User: The target is cytidine deaminase: MDKQELIKLAFEAREHSYSPYSGFCVGAALLTSGGKVYQGCNVENASYGAAICAERNAAMKAVYDGERRFEAIAICGYPRGGRPEDAGFAYPCGICRQFLREFCDPKQMKVYVARTPDDVLEATLEDMMPHSFGPEDLIGDVPGV

The starting minibinder is: SEELVEEFKEVVEYMKEEGESLEEIALVMFYFMRQMSEEEIQEGFRFLAKLFKPHETYELRQLLQYYHENN

Here is the predicted structure of the unmutated complex.
Amino acid sequence: MDKQELIKLAFEAREHSYSPYSGFCVGAALLTSGGKVYQGCNVENASYGAAICAERNAAMKAVYDGERRFEAIAICGYPRGGRPEDAGFAYPCGICRQFLREFCDPKQMKVYVARTPDDVLEATLEDMMPHSFGPEDLIGDVPGV
Amino acid sequence: SEELVEEFKEVVEYMKEEGESLEEIALVMFYFMRQMSEEEIQEGFRFLAKLFKPHETYELRQLLQYYHENN
Repeated sequence: MDKQELIKLAFEAREHSYSPYSGFCVGAALLTSGGKVYQGCNVENASYGAAICAERNAAMKAVYDGERRFEAIAICGYPRGGRPEDAGFAYPCGICRQFLREFCDPKQMKVYVARTPDDVLEATLEDMMPHSFGPEDLIGDVPGV
Repeated sequence: SEELVEEFKEVVEYMKEEGESLEEIALVMFYFMRQMSEEEIQEGFRFLAKLFKPHETYELRQLLQYYHENN
């Protein structure tokens, strides 16, 4: 499975998003070491704590099928009814990064964050860790609070 | 209470006008929402949808979920 095919599957997955609260639709396509691909979409909830991101949606299906090692994930997002070129990069959140780390070597797992099919950030999962919001971000003074 | 929800709206709008980051705004929202009923939280999100673009609302909701799960 090449990079562009995985990205295409993430854009396809996005079309299944349930995002009535933000209006922002996210799709993901996860490649396992077994060569299988799992698509996922974000599923919002009125209670924000119950929402499931596209990445975890895809990963849970993979785990259910017995897959335990992840090689790559493609992620995209833009508003329902909008254009992808008008949106920024939909980076994986801290929960999703922590979840994915369970099933990979983060120095080797590829993450493709596609703003458009032609505008893709390629990094490892480890490189994405600076975008997480951990307890360290809550310790110390928070400006304006 | 109605006072808390109104204070929430005023503070969030002020922070957005001042150019605070989504991370900073979400942290303040987290503090307010911990004290709010489910109905008050829903009113808060209806307000946010009028104030923020879809990508921003999405990111705020993701940040709130993250803060909630690490508390």

Where do they meet?

Expert: All the structures and outcomes here are computed predictions, and none is an experimental measurement. The binder uses mainly helix 4, supported by helix 3. They cover a largely nonpolar site that includes target Tyr21, Phe24, Tyr48 and Ile95. The target's backbone also offers hydrogen bonds: binder Gln42 reaches target Ala46, binder Arg61 reaches target Asn45, and binder Gln65 reaches target Gly49 and Ala51.

User: What does the swap F30Y do in the binder's helix 2?

Expert: Predicted affinity is about the same. Either ring only grazes target Tyr48, so the added hydroxyl seems to have little to work with. The starting design remains the incumbent, the best design so far, on which each variant is built.

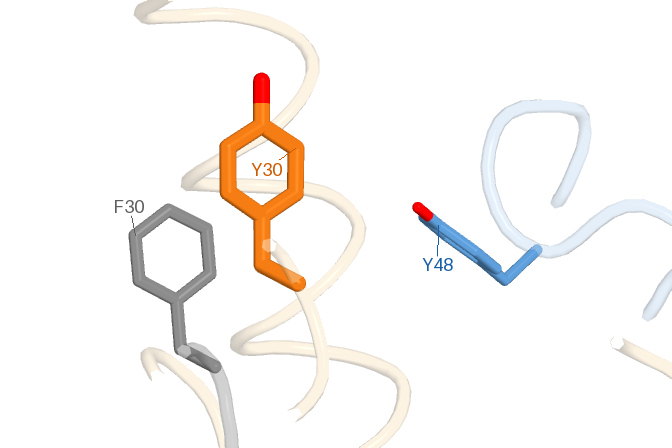
F30Y beside target Tyr48, with the old side chain gray, the new one orange and the target blue. In every panel, a dashed line is a polar contact in that particular model; a bond that most other predictions lack is treated as absent in the text.

User: And Y66W, in helix 4?

Expert: It scores level with the incumbent. Tryptophan keeps tyrosine's contacts with target Gly94 and Ile95 and extends to Phe133. Binder Ile41 also settles against target Tyr48, and binder Gln42 against target Ala46, but the extra contact brings no clear benefit.

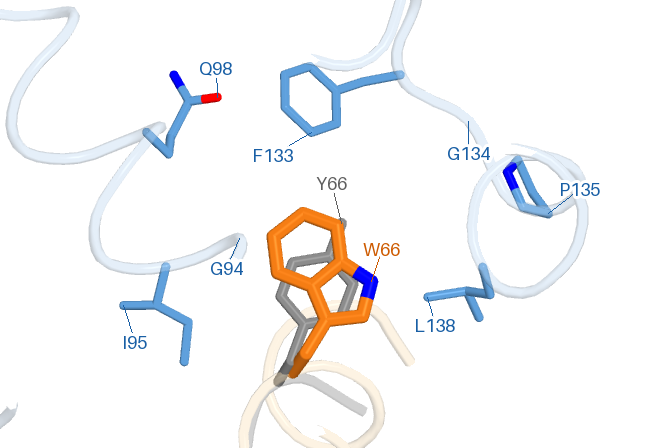
Y66W with target Gly94, Ile95 and Phe133.

User: What about reversing a charge in helix 2 with E24K?

Expert: The modelled interaction is essentially unchanged. Neither glutamate nor lysine stays in contact with the target, which probably explains why the charge matters so little.

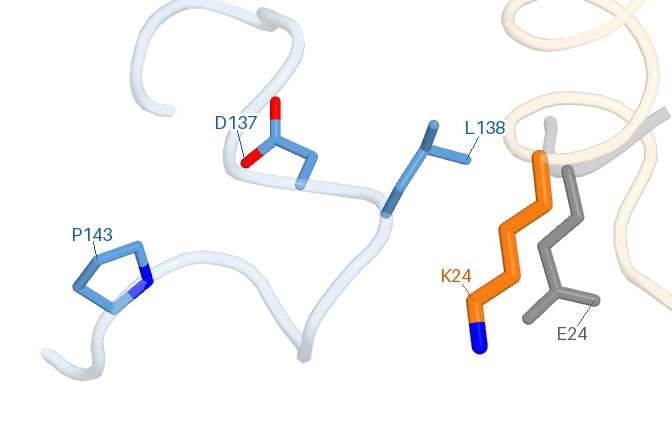
E24K with target Asp137, Leu138 and Pro143.

User: How do L64I and E69D fare together in helix 4?

Expert: This variant is a poorer predicted binder. In the incumbent, Leu64 rests on target Tyr48 and Glu69 on target Ile95, but the variant cannot be placed reliably. Isoleucine branches nearer the backbone and aspartate is shorter, so either could spoil the fit, and their effects cannot be separated.

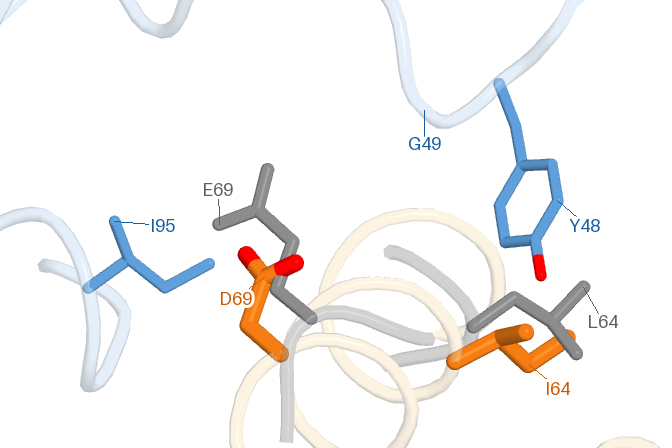
L64I and E69D with target Tyr48, Gly49 and Ile95.

User: What happens with L63F, in the same helix?

Expert: Predicted affinity holds steady. Leucine has no lasting target contact here, and the larger aromatic side chain finds none either.

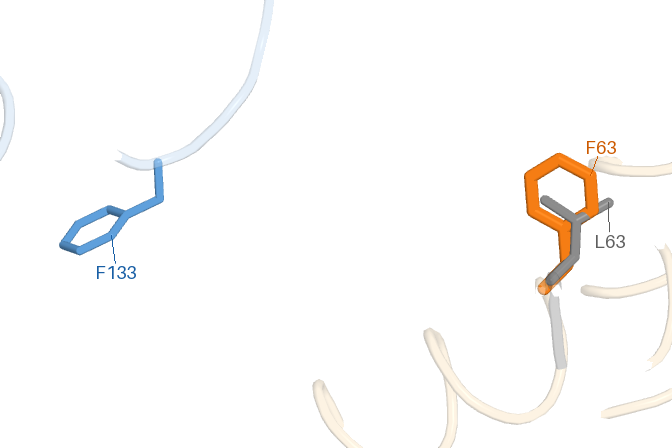
L63F with target Phe133.

User: And V28A with Y31G, in helix 2?

Expert: The pair scores about the same as the incumbent. Neither position engages the target consistently before or after, which may be why losing so much side chain is tolerated.

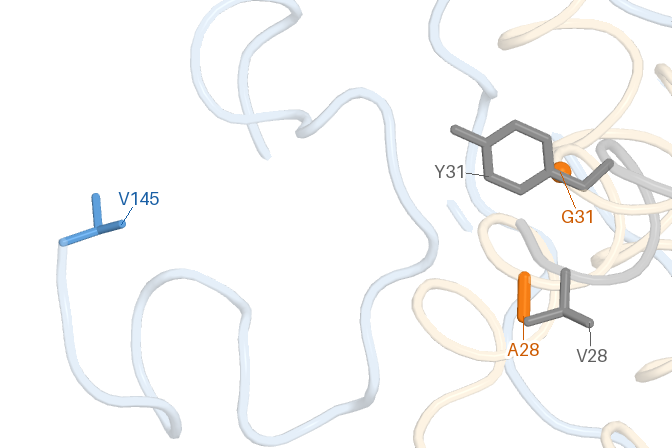
V28A and Y31G with target Val145.

User: What does H68L do near the end of helix 4?

Expert: Predicted affinity decreases. Histidine only brushes target Tyr48 and Gly49, yet with leucine the binder's placement becomes uncertain. The ring's shape or polarity may matter, but such light contacts do not explain the loss.

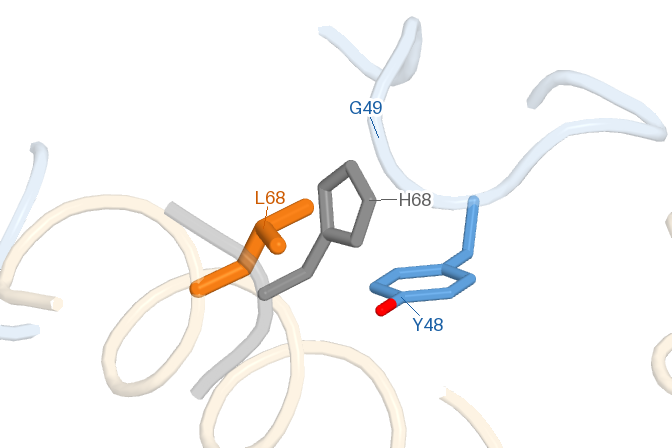
H68L with target Tyr48 and Gly49.

User: And P54Y, at the other end of that helix?

Expert: It scores below the incumbent. Proline nestles against target Pro79, whereas the tyrosine variant has no dependable bound position. A compact, rigid residue often suits the start of a helix, and a bulky ring may not fit here.

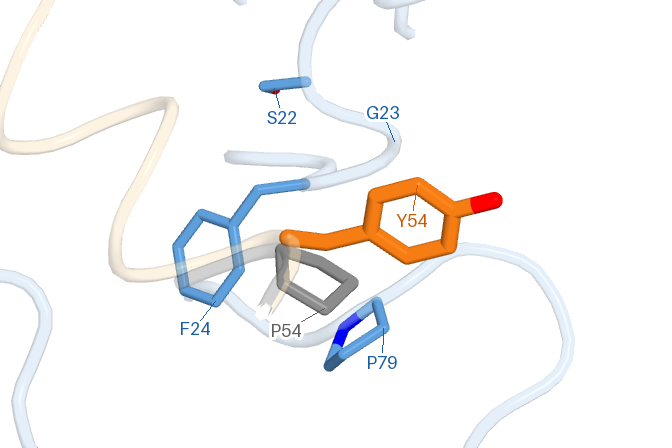
P54Y laid onto the incumbent's pose, with target Ser22, Gly23, Phe24 and Pro79.

User: What about H55Q with Y66F, both in helix 4?

Expert: This is a far better predicted binder and becomes the incumbent. Binder Gln55 keeps histidine's contacts with target Phe24 and Gly88 and adds hydrogen bonds to the backbone of Gly88 and Phe89. Binder Phe66 lies against target Gly94 and Ile95, as tyrosine does. A flexible amide meeting the loop's backbone is a plausible source of the gain, though neither swap is tested alone.

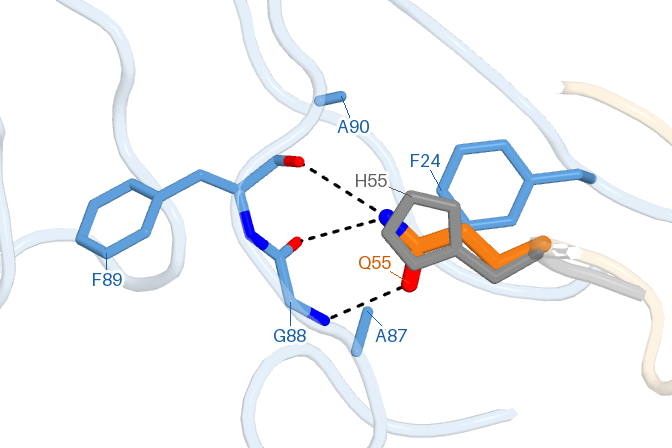
H55Q with target Phe24, Gly88 and Phe89.

User: From there, what do A49P in helix 3 and F66W do?

Expert: The modelled interaction is about as strong, so neither is kept. Binder Pro49 skims target Tyr21, where alanine has no stable contact, and binder Trp66 still covers target Gly94 and Ile95. Binder Met33 and Gln65 gain contact with target Tyr48, to no evident advantage.

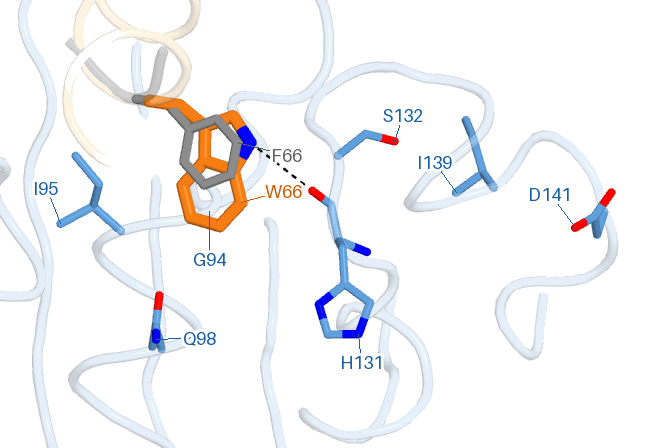
F66W with target Gly94, Ile95 and Gln98.

User: How does R61K fare in helix 4?

Expert: The modelled interaction gets weaker. Arginine lies against target Tyr21 and bonds to the backbone of Asn45, while lysine only grazes those two, Glu44 and Tyr48. Binder Gln65 also loses its hydrogen bond and packing with target Gly49. New contacts from binder Gln42 to target Ala46 and binder His68 to target Tyr48 apparently cannot compensate.

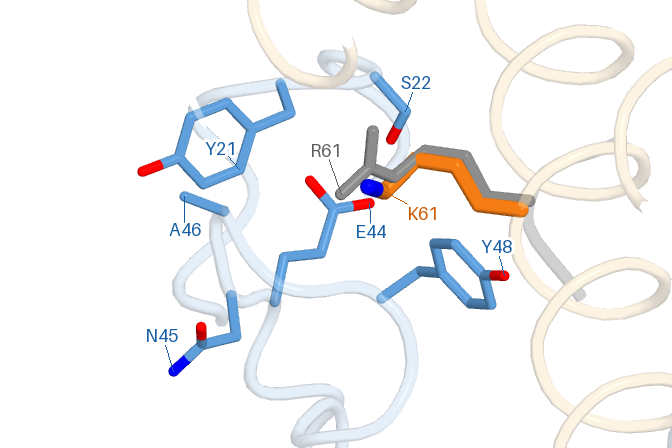
R61K with target Tyr21, Glu44, Asn45 and Tyr48.

User: And Y14E, in helix 1?

Expert: Predicted affinity hardly moves. The position lies away from the interface, and neither the ring nor the carboxylate engages the target.

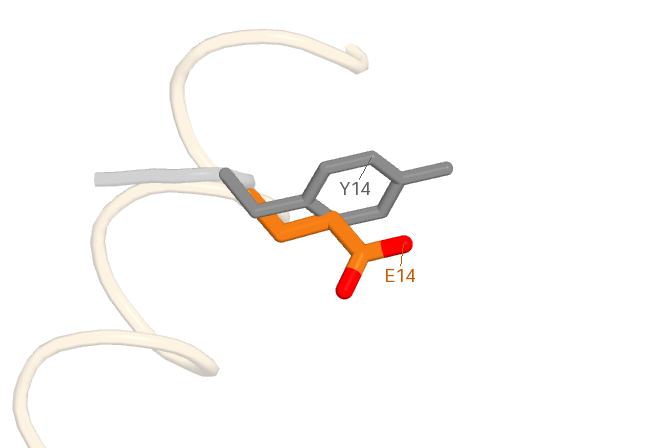
Y14E, with no target residue close enough to draw.

User: What does L63Y do in helix 4?

Expert: It scores on a par with the incumbent. Like leucine, tyrosine makes no persistent target contact. Binder Gln65 gains packing against target Ala51, and binder His68 against target Tyr48, without a clear effect.

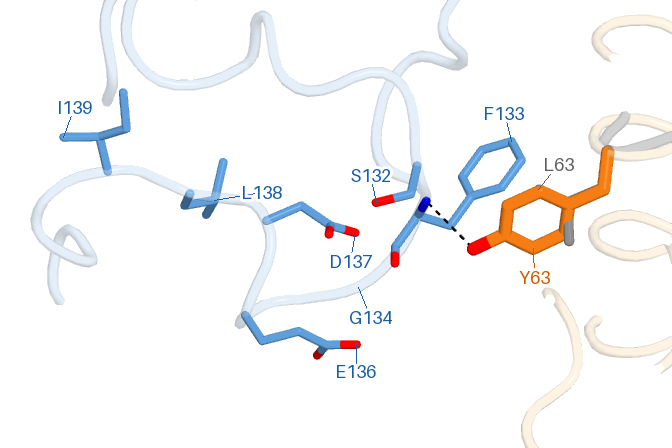
L63Y with target Phe133, Gly134 and Asp137.

User: What about R61M?

Expert: Predicted affinity increases, and this variant becomes the incumbent. Methionine gives up the hydrogen bond to target Asn45 but fits against Tyr21 and Glu44. The binder shifts, bringing its Met33 onto target Tyr48, while its Gln42 hydrogen-bonds to target Tyr21 and meets Ala46. Packing is lost between binder Gln62 and target Cys93, and between binder Gln65 and target Gly49. Taken with lysine's result, this suggests that close packing at position 61 matters more than positive charge.

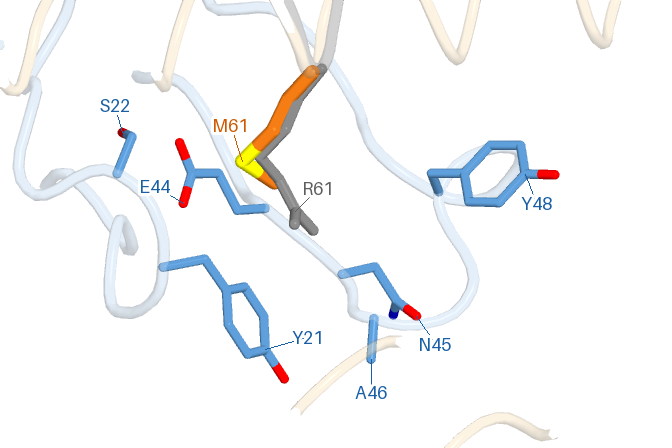
R61M with target Tyr21, Glu44 and Asn45.

User: And F45W in helix 3, together with M61Y?

Expert: That variant scores far below the incumbent. Binder Phe45 sits among target Tyr21, Ala46 and Tyr48, and binder Met61 shares target Tyr21. With both enlarged, no trustworthy bound arrangement emerges. Crowding is a reasonable guess, though either swap could be responsible.

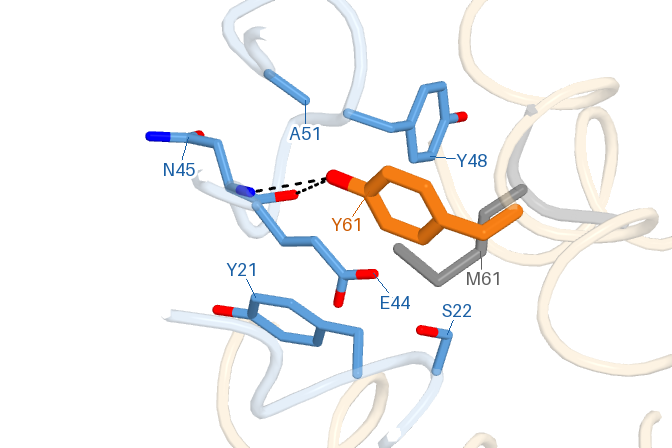
M61Y with target Tyr21, Glu44, Asn45 and Tyr48.

User: How does I41L fare in helix 3?

Expert: The modelled interaction gets stronger, and the swap is carried forward. Isoleucine contacts target Tyr48, while leucine reaches Ala46 as well, and binder Phe30 now rests on target Tyr48 too. Moving the branch away from the backbone seems to improve the fit, even though binder Gln42 loses its hydrogen bond to target Tyr21 and binder Gln62 its contact with target Phe133.

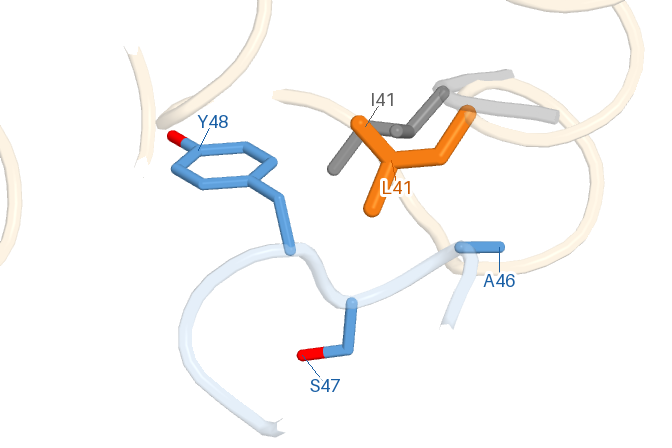
I41L with target Ala46, Ser47 and Tyr48.

User: What happens with Y58M, in helix 4?

Expert: The result is a poorer predicted binder. Tyrosine spans target Phe24 and Val26, but methionine keeps only Phe24. The broad ring probably covers this patch better than a slender chain can.

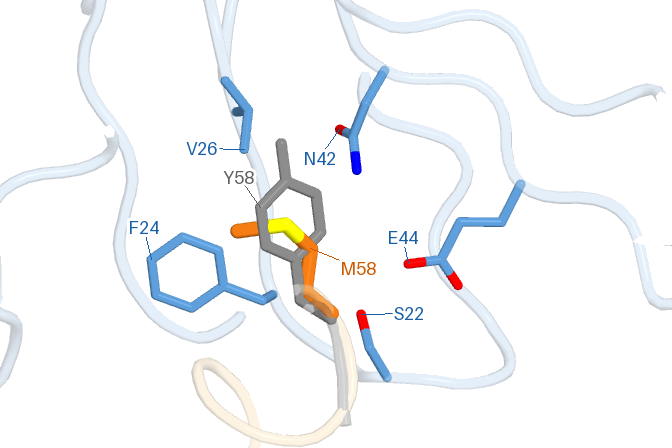
Y58M with target Phe24 and Val26.

User: And L63Y on the present incumbent?

Expert: Predicted affinity stays much the same. Binder Leu63 now touches target Phe133, and tyrosine does likewise. Binder Gln62 regains contact with that ring, but the incumbent stands.

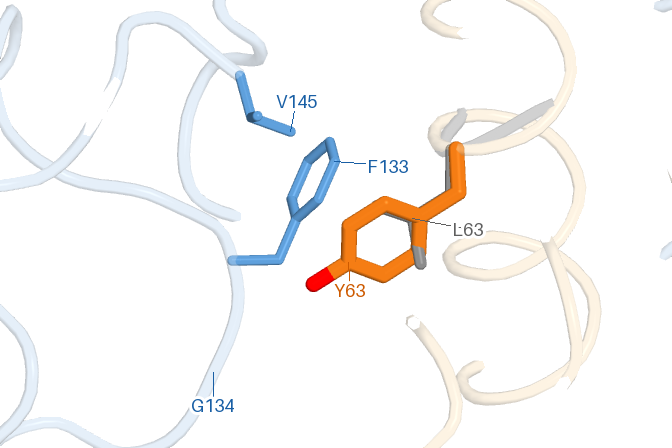
L63Y with target Phe133, Gly134 and Val145.

User: What do L41V and F45L do together in helix 3?

Expert: Predicted affinity decreases. Binder Val41 keeps target Tyr48 but loses Ala46, while binder Leu45 keeps target Tyr21 and Ala46 but loses Tyr48. Binder Phe30 also comes off target Tyr48. The smaller side chains seem to leave this cluster underfilled, though the share of each is unknown.

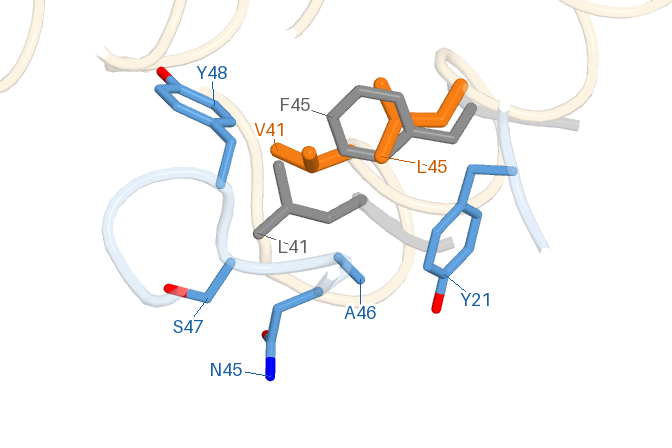
L41V and F45L with target Tyr21, Ala46 and Tyr48.

User: Which design is best overall?

Expert: The one carrying H55Q, Y66F, R61M and I41L. It is a far better predicted binder than the starting design, and its interface is modelled with confidence.

Its sequence is: SEELVEEFKEVVEYMKEEGESLEEIALVMFYFMRQMSEEELQEGFRFLAKLFKPQETYELMQLLQFYHENN

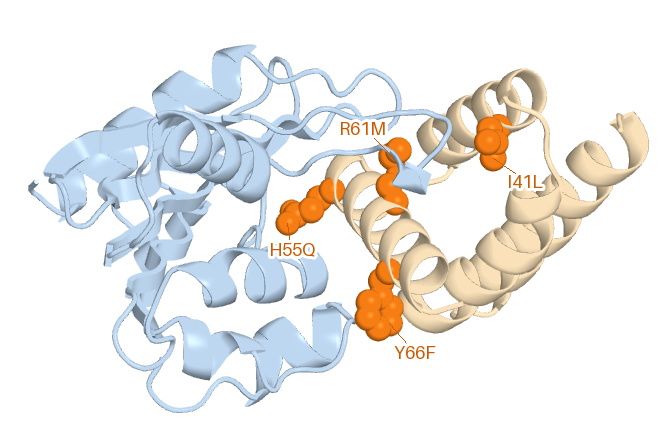
The final complex, with the target pale blue, the binder pale orange and the side chains that differ from the start as orange spheres.

User: What does this target want from a binder?

Expert: The predictions favor snug nonpolar packing around target Tyr48, supplied by binder Phe30, Met33, Leu41, Phe45 and Leu64, with His68 alongside. They prefer leucine at binder position 41, methionine over arginine or lysine at 61 against target Tyr21, and tyrosine over methionine at 58 across target Phe24 and Val26. The favored design also bonds to the target's backbone through glutamines at 55 and 65, and keeps a compact proline at 54.

The predictions argue against tyrosine at 54, leucine at 68, and isoleucine at 64 combined with aspartate at 69. They also disfavor enlarging 45 and 61 together or shrinking 41 and 45 together. Changing the ring at 66, enlarging 63 or editing positions without target contacts offers little on its own.